# Substitutions in a minibinder against an SRPBCC domain-containing protein

The target is an SRPBCC domain-containing protein from Ornithinimicrobiaceae.

Target sequence: MPVAAPPGGPIVTTNHTPVDDFTELVVHQQVAAPIADVWAAWTTVEGLVRWWWPHWPDTIYEMEAISGGRWSARSEEGQTGVEGEVVSVDEPHVLELTWRWDSEDSEDAVRVELAEIDGGTSVTVRHRTPSSGQDDYRQGWEFVLGNLQAALEAEAGAEAAT

Starting binder sequence: RRRRHRAAIWSLQGYMNATTMEALGEEDEEELREFLRSLIRELREREEDDENWEELAEELKRRLQEKVEELLARQ

In silico complex, binder last:
Amino acid sequence: MPVAAPPGGPIVTTNHTPVDDFTELVVHQQVAAPIADVWAAWTTVEGLVRWWWPHWPDTIYEMEAISGGRWSARSEEGQTGVEGEVVSVDEPHVLELTWRWDSEDSEDAVRVELAEIDGGTSVTVRHRTPSSGQDDYRQGWEFVLGNLQAALEAEAGAEAAT
Amino acid sequence: RRRRHRAAIWSLQGYMNATTMEALGEEDEEELREFLRSLIRELREREEDDENWEELAEELKRRLQEKVEELLARQ
């Protein structure tokens, strides 16, 4: 892409190589829980089992929350699975993953951002994919993030209600 | 365009949230899971019908929502 300069600057010609279209979906969720609890929910198998696919109790999880580690979730009953690599970790704020559905060639990038807010934690998921179907990805993320919220807040709410 | 069958299956599961599953008795939970498995099989059997895939997926989401409402009403 040539540099758009004020009048008088040289135009730099660049080689434009066609690239696959990528779009970035951004989903937000607030969770009334401490950031350390939200981080653990994302970065441990014990955490993931409570919220990712709880309706498939046979799901096997892997999560090595270090750069170069593996992650996956796979259910035989649900005939579904996803896997990838942990690209980077900046505890307790950032988890970056690659994402590939079983039987599909598309490899996506996912960045999870956590921030402390008044009364809890803000979760932002950025999912970059060359695939179409943004509404399905939005619905999927809203589903699992709603599970995350419910799981962590049920613990806090049960204590407060008693 | 890349196939998005897995994302559609993932979004279909959105009706199986934790609050719903916690509200159901064990037998009703299993009934809902079997119903979802049947819908997923229907989607996978129709994978080659790209022209109608999105319409089918949306119809199955409606059927799943109705099933959830039915089971919750039994409680």

All structures and binding outcomes here are computed predictions, with no measured affinities behind them.

## Q13K/R33K

Q: What do lysines at binder positions 13 and 33 do?

A: The pair is predicted to be deleterious. Binder Gln13 hydrogen-bonds to target His55 and Trp56, whereas lysine turns toward target Gly78 and Thr80. Binder Lys33 stays against target Trp56 and bonds to the His55 backbone. Losing the glutamine's bonds may be costly, but neither substitution is tested alone.

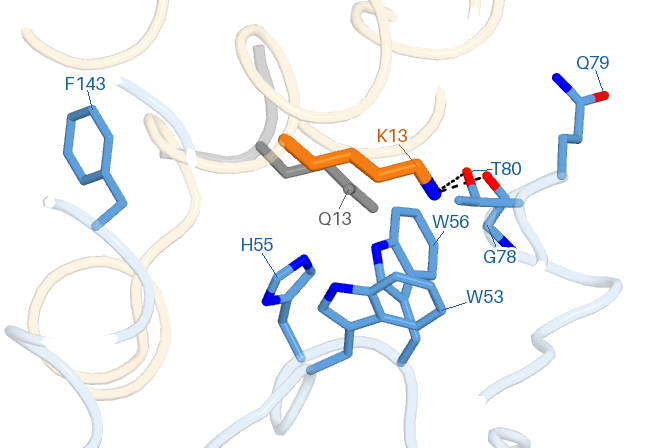
Q13K near target His55, Trp56, Gly78 and Thr80, with the old side chain gray, the new one orange and target residues blue. Here and below, any dashes link polar atoms that lie close in one sampled model; the description keeps to bonds found in a majority of the models.

## H5Y/A18K

Q: How does tyrosine in binder helix 1 fare alongside lysine in helix 2?

A: This candidate is predicted to be deleterious. Neither residue at binder position 5 engages the target consistently. Lys18 keeps alanine's backbone hydrogen bond to target Asn147 and adds contact with Ala151, but binder Gln13 loses its bond to target His55 and its contact with Phe143. The added contact apparently does not compensate.

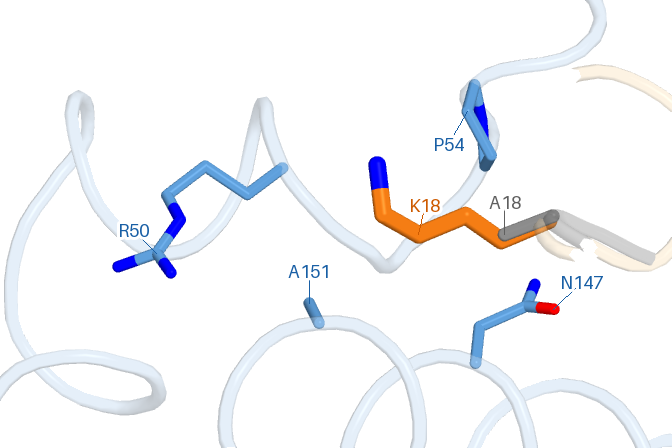
A18K near target Asn147 and Ala151.

## K61Y

Q: What happens when tyrosine replaces Lys61 in binder helix 4?

A: The change is predicted to be deleterious. Lysine forms a salt bridge with target Asp136 and a hydrogen bond to Gln139. Uncharged tyrosine offers only a hydrogen bond to Asp136, suggesting that the charge pairing matters.

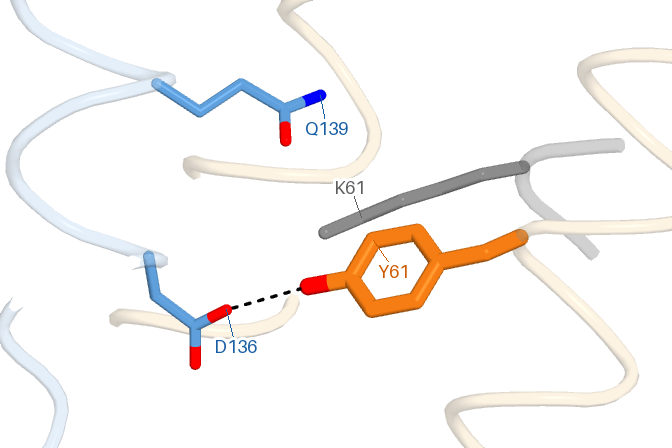
K61Y with target Asp136 and Gln139.

## R3Q

Q: What does glutamine do in the binder's N-terminal loop?

A: R3Q is predicted to be neutral. Binder Arg3 only grazes target Glu104. Glutamine hydrogen-bonds to target Ser106, and binder Arg6 gains a salt bridge with Glu104, yet these exchanges bring no net advantage.

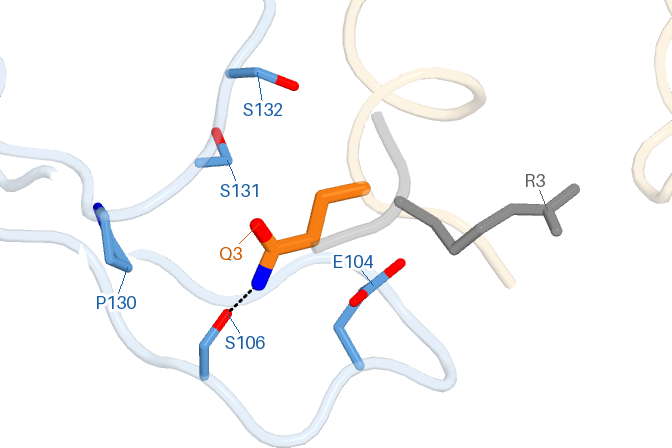
R3Q near target Glu104 and Ser106.

## L36H

Q: How does histidine compare with Leu36 in binder helix 3?

A: It is predicted to be strongly deleterious. Leucine rests against target Trp56, whereas the histidine candidate cannot be placed reliably on the target. A polar ring may be a poor substitute in this hydrophobic contact.

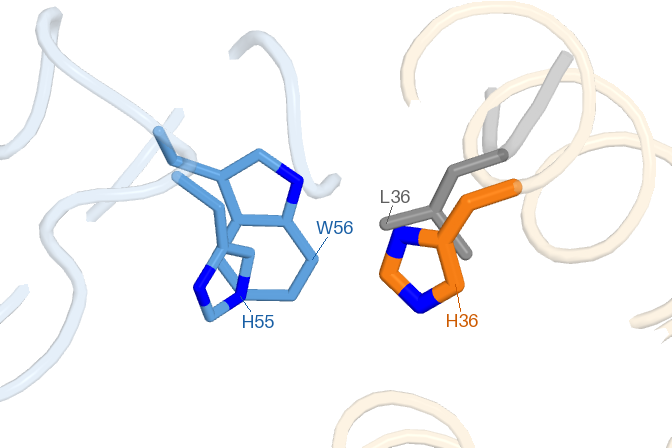
L36H with target His55 and Trp56.

## I40F

Q: What follows from phenylalanine at position 40 of binder helix 3?

A: A deleterious effect is predicted. Isoleucine lightly brushes target Trp56, Gly78 and Gln79. Phenylalanine settles against Gly78, but binder Gln13 loses its hydrogen bond to target Trp56, perhaps because the larger ring disturbs the local fit.

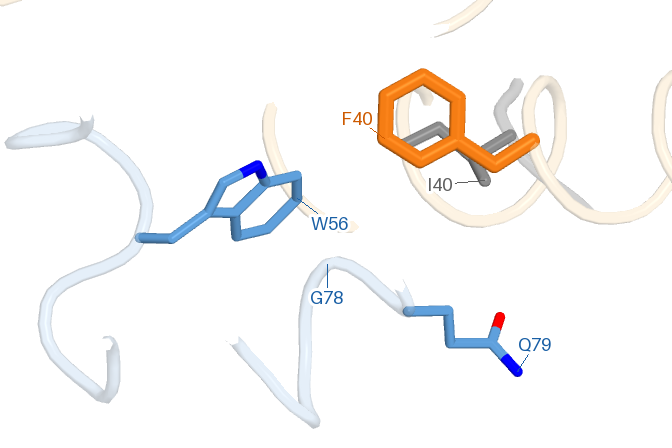
I40F with target Trp56, Gly78 and Gln79.

## A18I

Q: How does isoleucine compare with Ala18 in binder helix 2?

A: The substitution is predicted to be strongly beneficial, and this candidate becomes the incumbent. Alanine contributes just a backbone hydrogen bond to target Asn147. Isoleucine keeps it and nestles against target Pro54, Asn147 and Ala150. Its branched side chain probably buries nonpolar surface between a target loop and helix that alanine cannot cover.

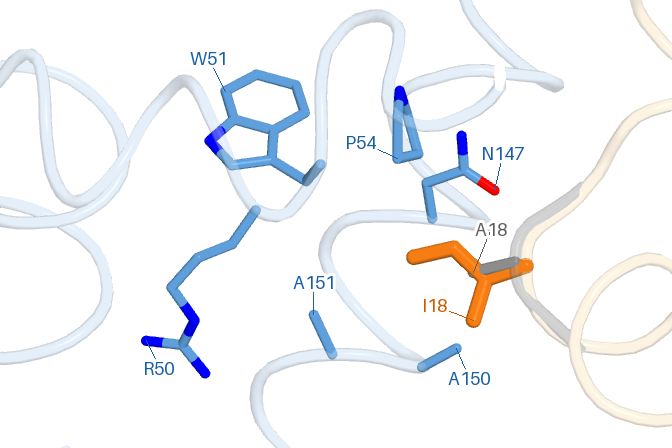
A18I among target Pro54, Asn147 and Ala150.

## A8V/I18A

Q: What if binder position 18 returns to alanine while position 8 becomes valine?

A: Against the incumbent, this is predicted to be strongly deleterious. Binder Val8, like alanine, only skims target Asp136. Binder Ala18 no longer holds the contacts with target Pro54, Asn147 and Ala150. Given the previous candidate, the reversion is the likelier cause, although valine may contribute.

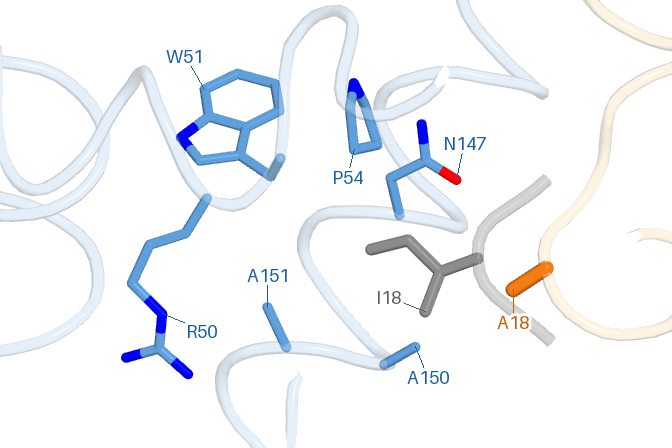
I18A among target Pro54, Asn147 and Ala150.

## I18K

Q: How does lysine alone perform at binder position 18?

A: It is predicted to be strongly deleterious. Lysine retains the backbone bond to target Asn147 and reaches Ala151, but gives up Pro54 and Ala150. The patch seems to reward compact hydrophobic bulk more than a long, charged side chain.

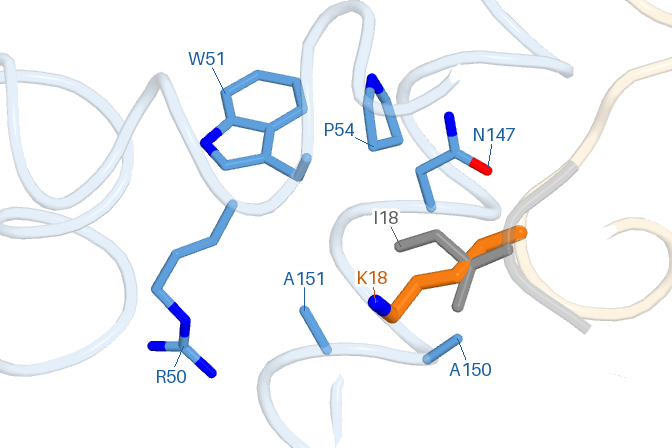
I18K near target Pro54, Asn147, Ala150 and Ala151.

## W10F/G14S

Q: What do phenylalanine and serine do together in binder helix 1?

A: The prediction is strongly deleterious. Binder Trp10 sits in an aromatic-rich target pocket formed by Trp52, Trp99, Trp101, Tyr137, Gly140, Trp141, Phe143 and Val144. Phenylalanine loses Trp52, Phe143 and Val144, while binder Ser14 meets target Phe143 more fully than glycine does. An underfilled pocket is plausible, though this pair cannot establish it.

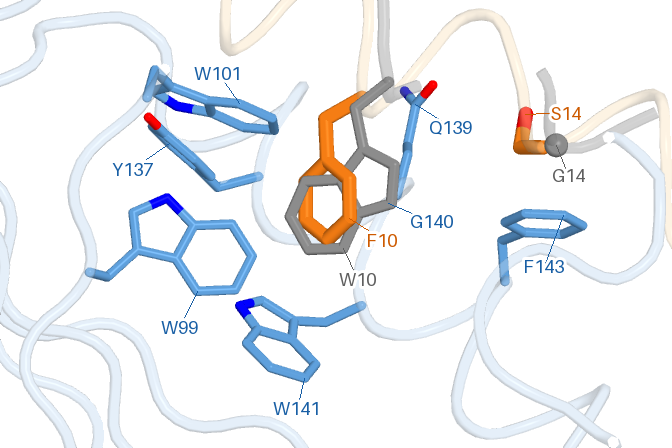
W10F/G14S with target Trp99, Trp101, Tyr137, Trp141 and Phe143.

## L36F

Q: What does phenylalanine do at binder position 36?

A: This candidate is predicted to be neutral, so leucine stays. Both side chains lie against target Trp56, and binder Met16 now touches it too. Set beside the histidine result, this suggests that nonpolar character matters more here than exact shape.

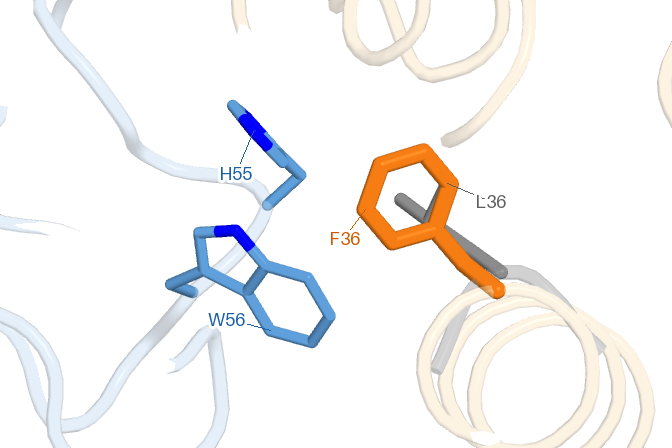
L36F with target His55 and Trp56.

## W10Y/K61N

Q: How does the binder respond to tyrosine at 10 and asparagine at 61?

A: Together they are predicted to be strongly deleterious. No dependable bound arrangement emerges, so new contacts cannot be described. The candidate gives up both the pocket-filling tryptophan and the lysine paired with target Asp136, and either loss could be responsible.

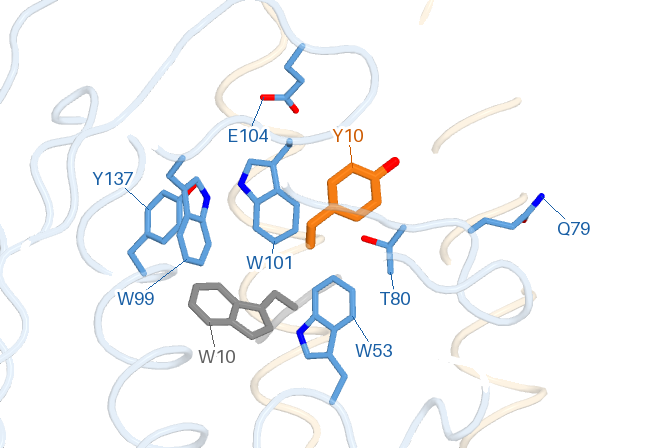
W10Y near target Trp99, Trp101 and Tyr137.

## W10L

Q: What happens with leucine alone at binder position 10?

A: W10L is predicted to be strongly deleterious, and again the model finds no reliable placement. This substitution isolates the importance of binder Trp10. Leucine is hydrophobic but smaller, so the pocket probably needs the broad, flat indole, consistent with the phenylalanine and tyrosine candidates.

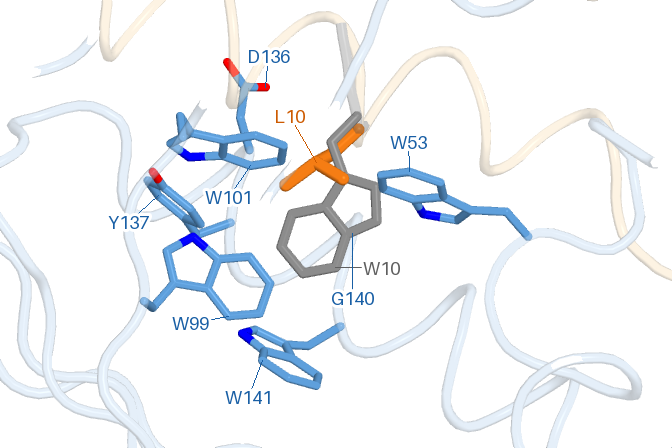
W10L near target Trp99, Trp101, Tyr137 and Trp141.

## G14P/K61N

Q: What comes of proline in binder helix 1 with asparagine in helix 4?

A: A strongly deleterious effect is predicted. Binder Pro14 makes only glancing contact with target Gln139 and Phe143, and binder Asn61 forfeits the salt bridge to target Asp136. Binder Gln13 also loses its bond to target Trp56. Proline may distort the helix, but its effect cannot be separated from the lost charge.

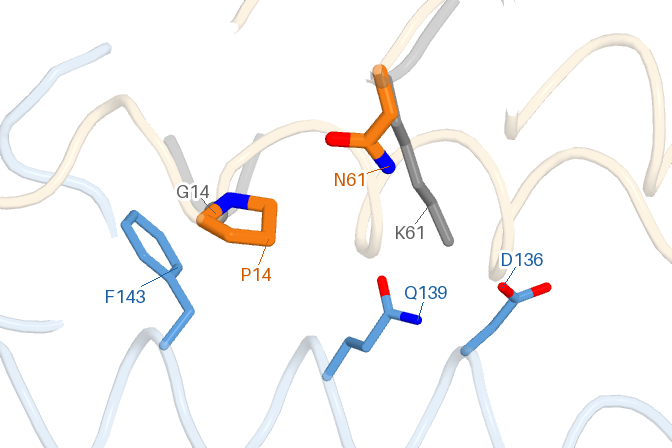
G14P/K61N with target Asp136, Gln139 and Phe143.

## R6G/G14S

Q: How do glycine at 6 and serine at 14 work out in binder helix 1?

A: The pair is predicted to be beneficial and joins Ile18 in the new incumbent. Binder Arg6 lies against target Trp101 and Glu104 and bonds to the Asp102 backbone; glycine instead bonds to Glu104 through its own backbone. Binder Ser14 firms up contact with target Phe143, and binder Ile40 gains contact with target Gln79. A closer fit may explain the gain, but neither substitution earns sole credit. The result also points to W10F as the main liability in W10F/G14S.

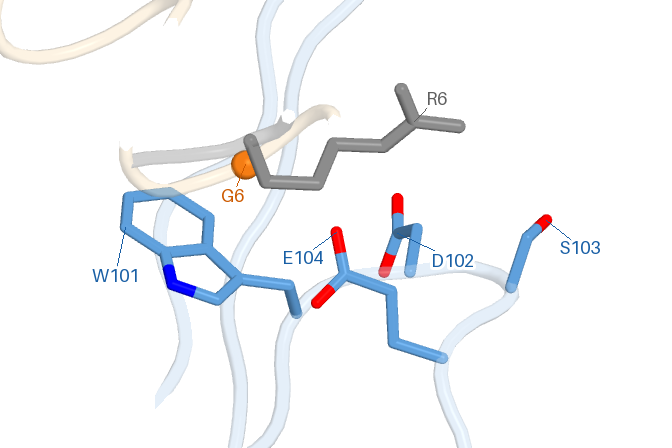
R6G with target Trp101, Asp102 and Glu104.

## R41E

Q: What does reversing the charge at position 41 of binder helix 3 do?

A: It is predicted to be neutral. Arginine and glutamate both sit at the fringe of target Gln79, apparently too loosely engaged for charge to matter.

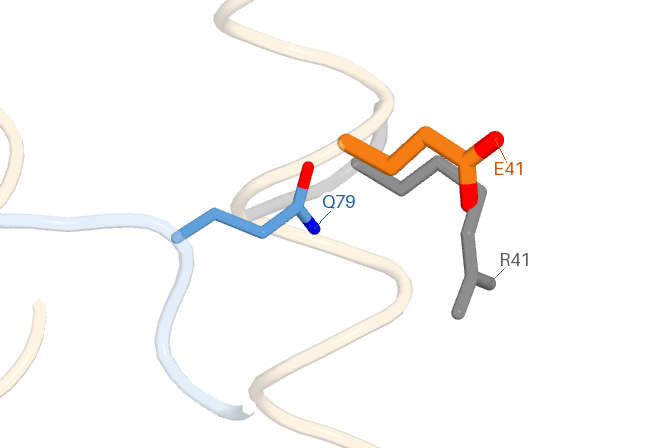
R41E beside target Gln79.

## R44F

Q: How does phenylalanine compare with Arg44 in binder helix 3?

A: The exchange is predicted to be neutral, and arginine is retained. Arginine leans on target Gln79 and hydrogen-bonds to its backbone. Phenylalanine keeps only the surface contact, so that bond seems dispensable or is offset by the ring's packing.

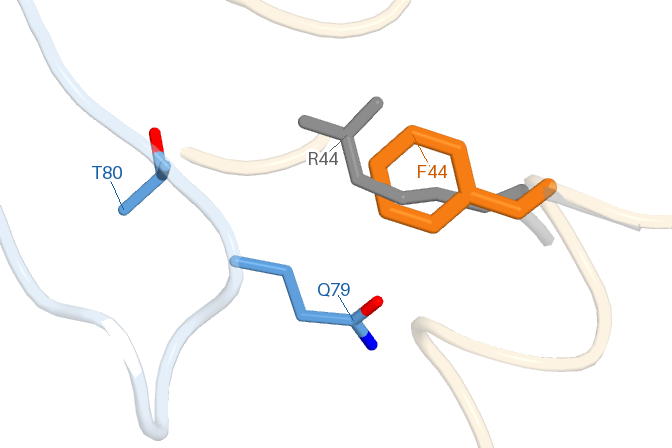
R44F with target Gln79 and Thr80.

## R41A

Q: What does trimming binder Arg41 to alanine do?

A: The predicted effect is neutral, leaving the incumbent unchanged. Alanine, too, has only marginal contact with target Gln79. As with glutamate, the result suggests that this side chain contributes little.

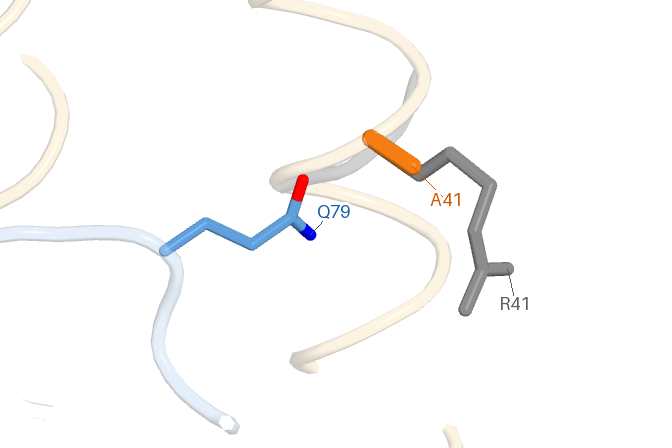
R41A beside target Gln79.

## The final design

The best design carries R6G/G14S/A18I. Its modelled interface is confident, and together the substitutions are predicted to be strongly beneficial relative to the start.

Final binder sequence: RRRRHGAAIWSLQSYMNITTMEALGEEDEEELREFLRSLIRELREREEDDENWEELAEELKRRLQEKVEELLARQ

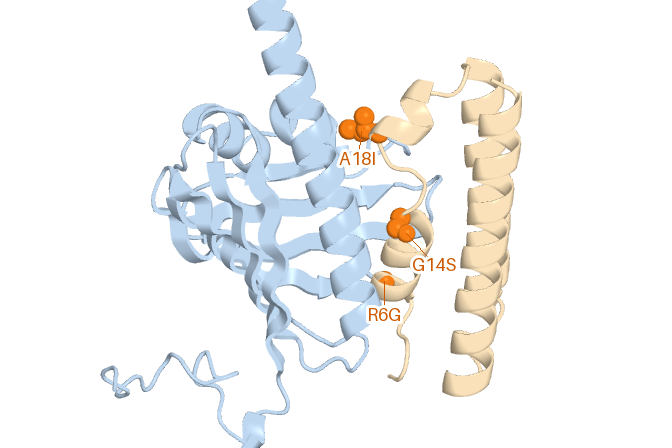
The final complex, with the target pale blue, the binder pale orange and side chains that differ from the start as orange spheres.

## What this target wants from a binder

The predictions favor tryptophan at binder position 10, filling the pocket around target Trp99, Trp101, Tyr137 and Trp141, and a branched hydrophobic residue at 18, where isoleucine covers target Pro54 and Asn147. Binder position 36 suits leucine or phenylalanine against target Trp56, and 61 suits a lysine paired with target Asp136. Evidence from paired substitutions supports keeping binder Gln13 for its bonds to target His55 and Trp56, and combining binder Gly6 with Ser14. Binder positions 3, 41 and 44 tolerate the changes tried.

On the binder, the predictions argue against smaller replacements for Trp10, alanine or lysine at 18, histidine at 36, phenylalanine at 40 and loss of the charge at 61; proline at 14 is also suspect. An added contact is not enough in itself: the favored designs extend the fit while preserving these anchors.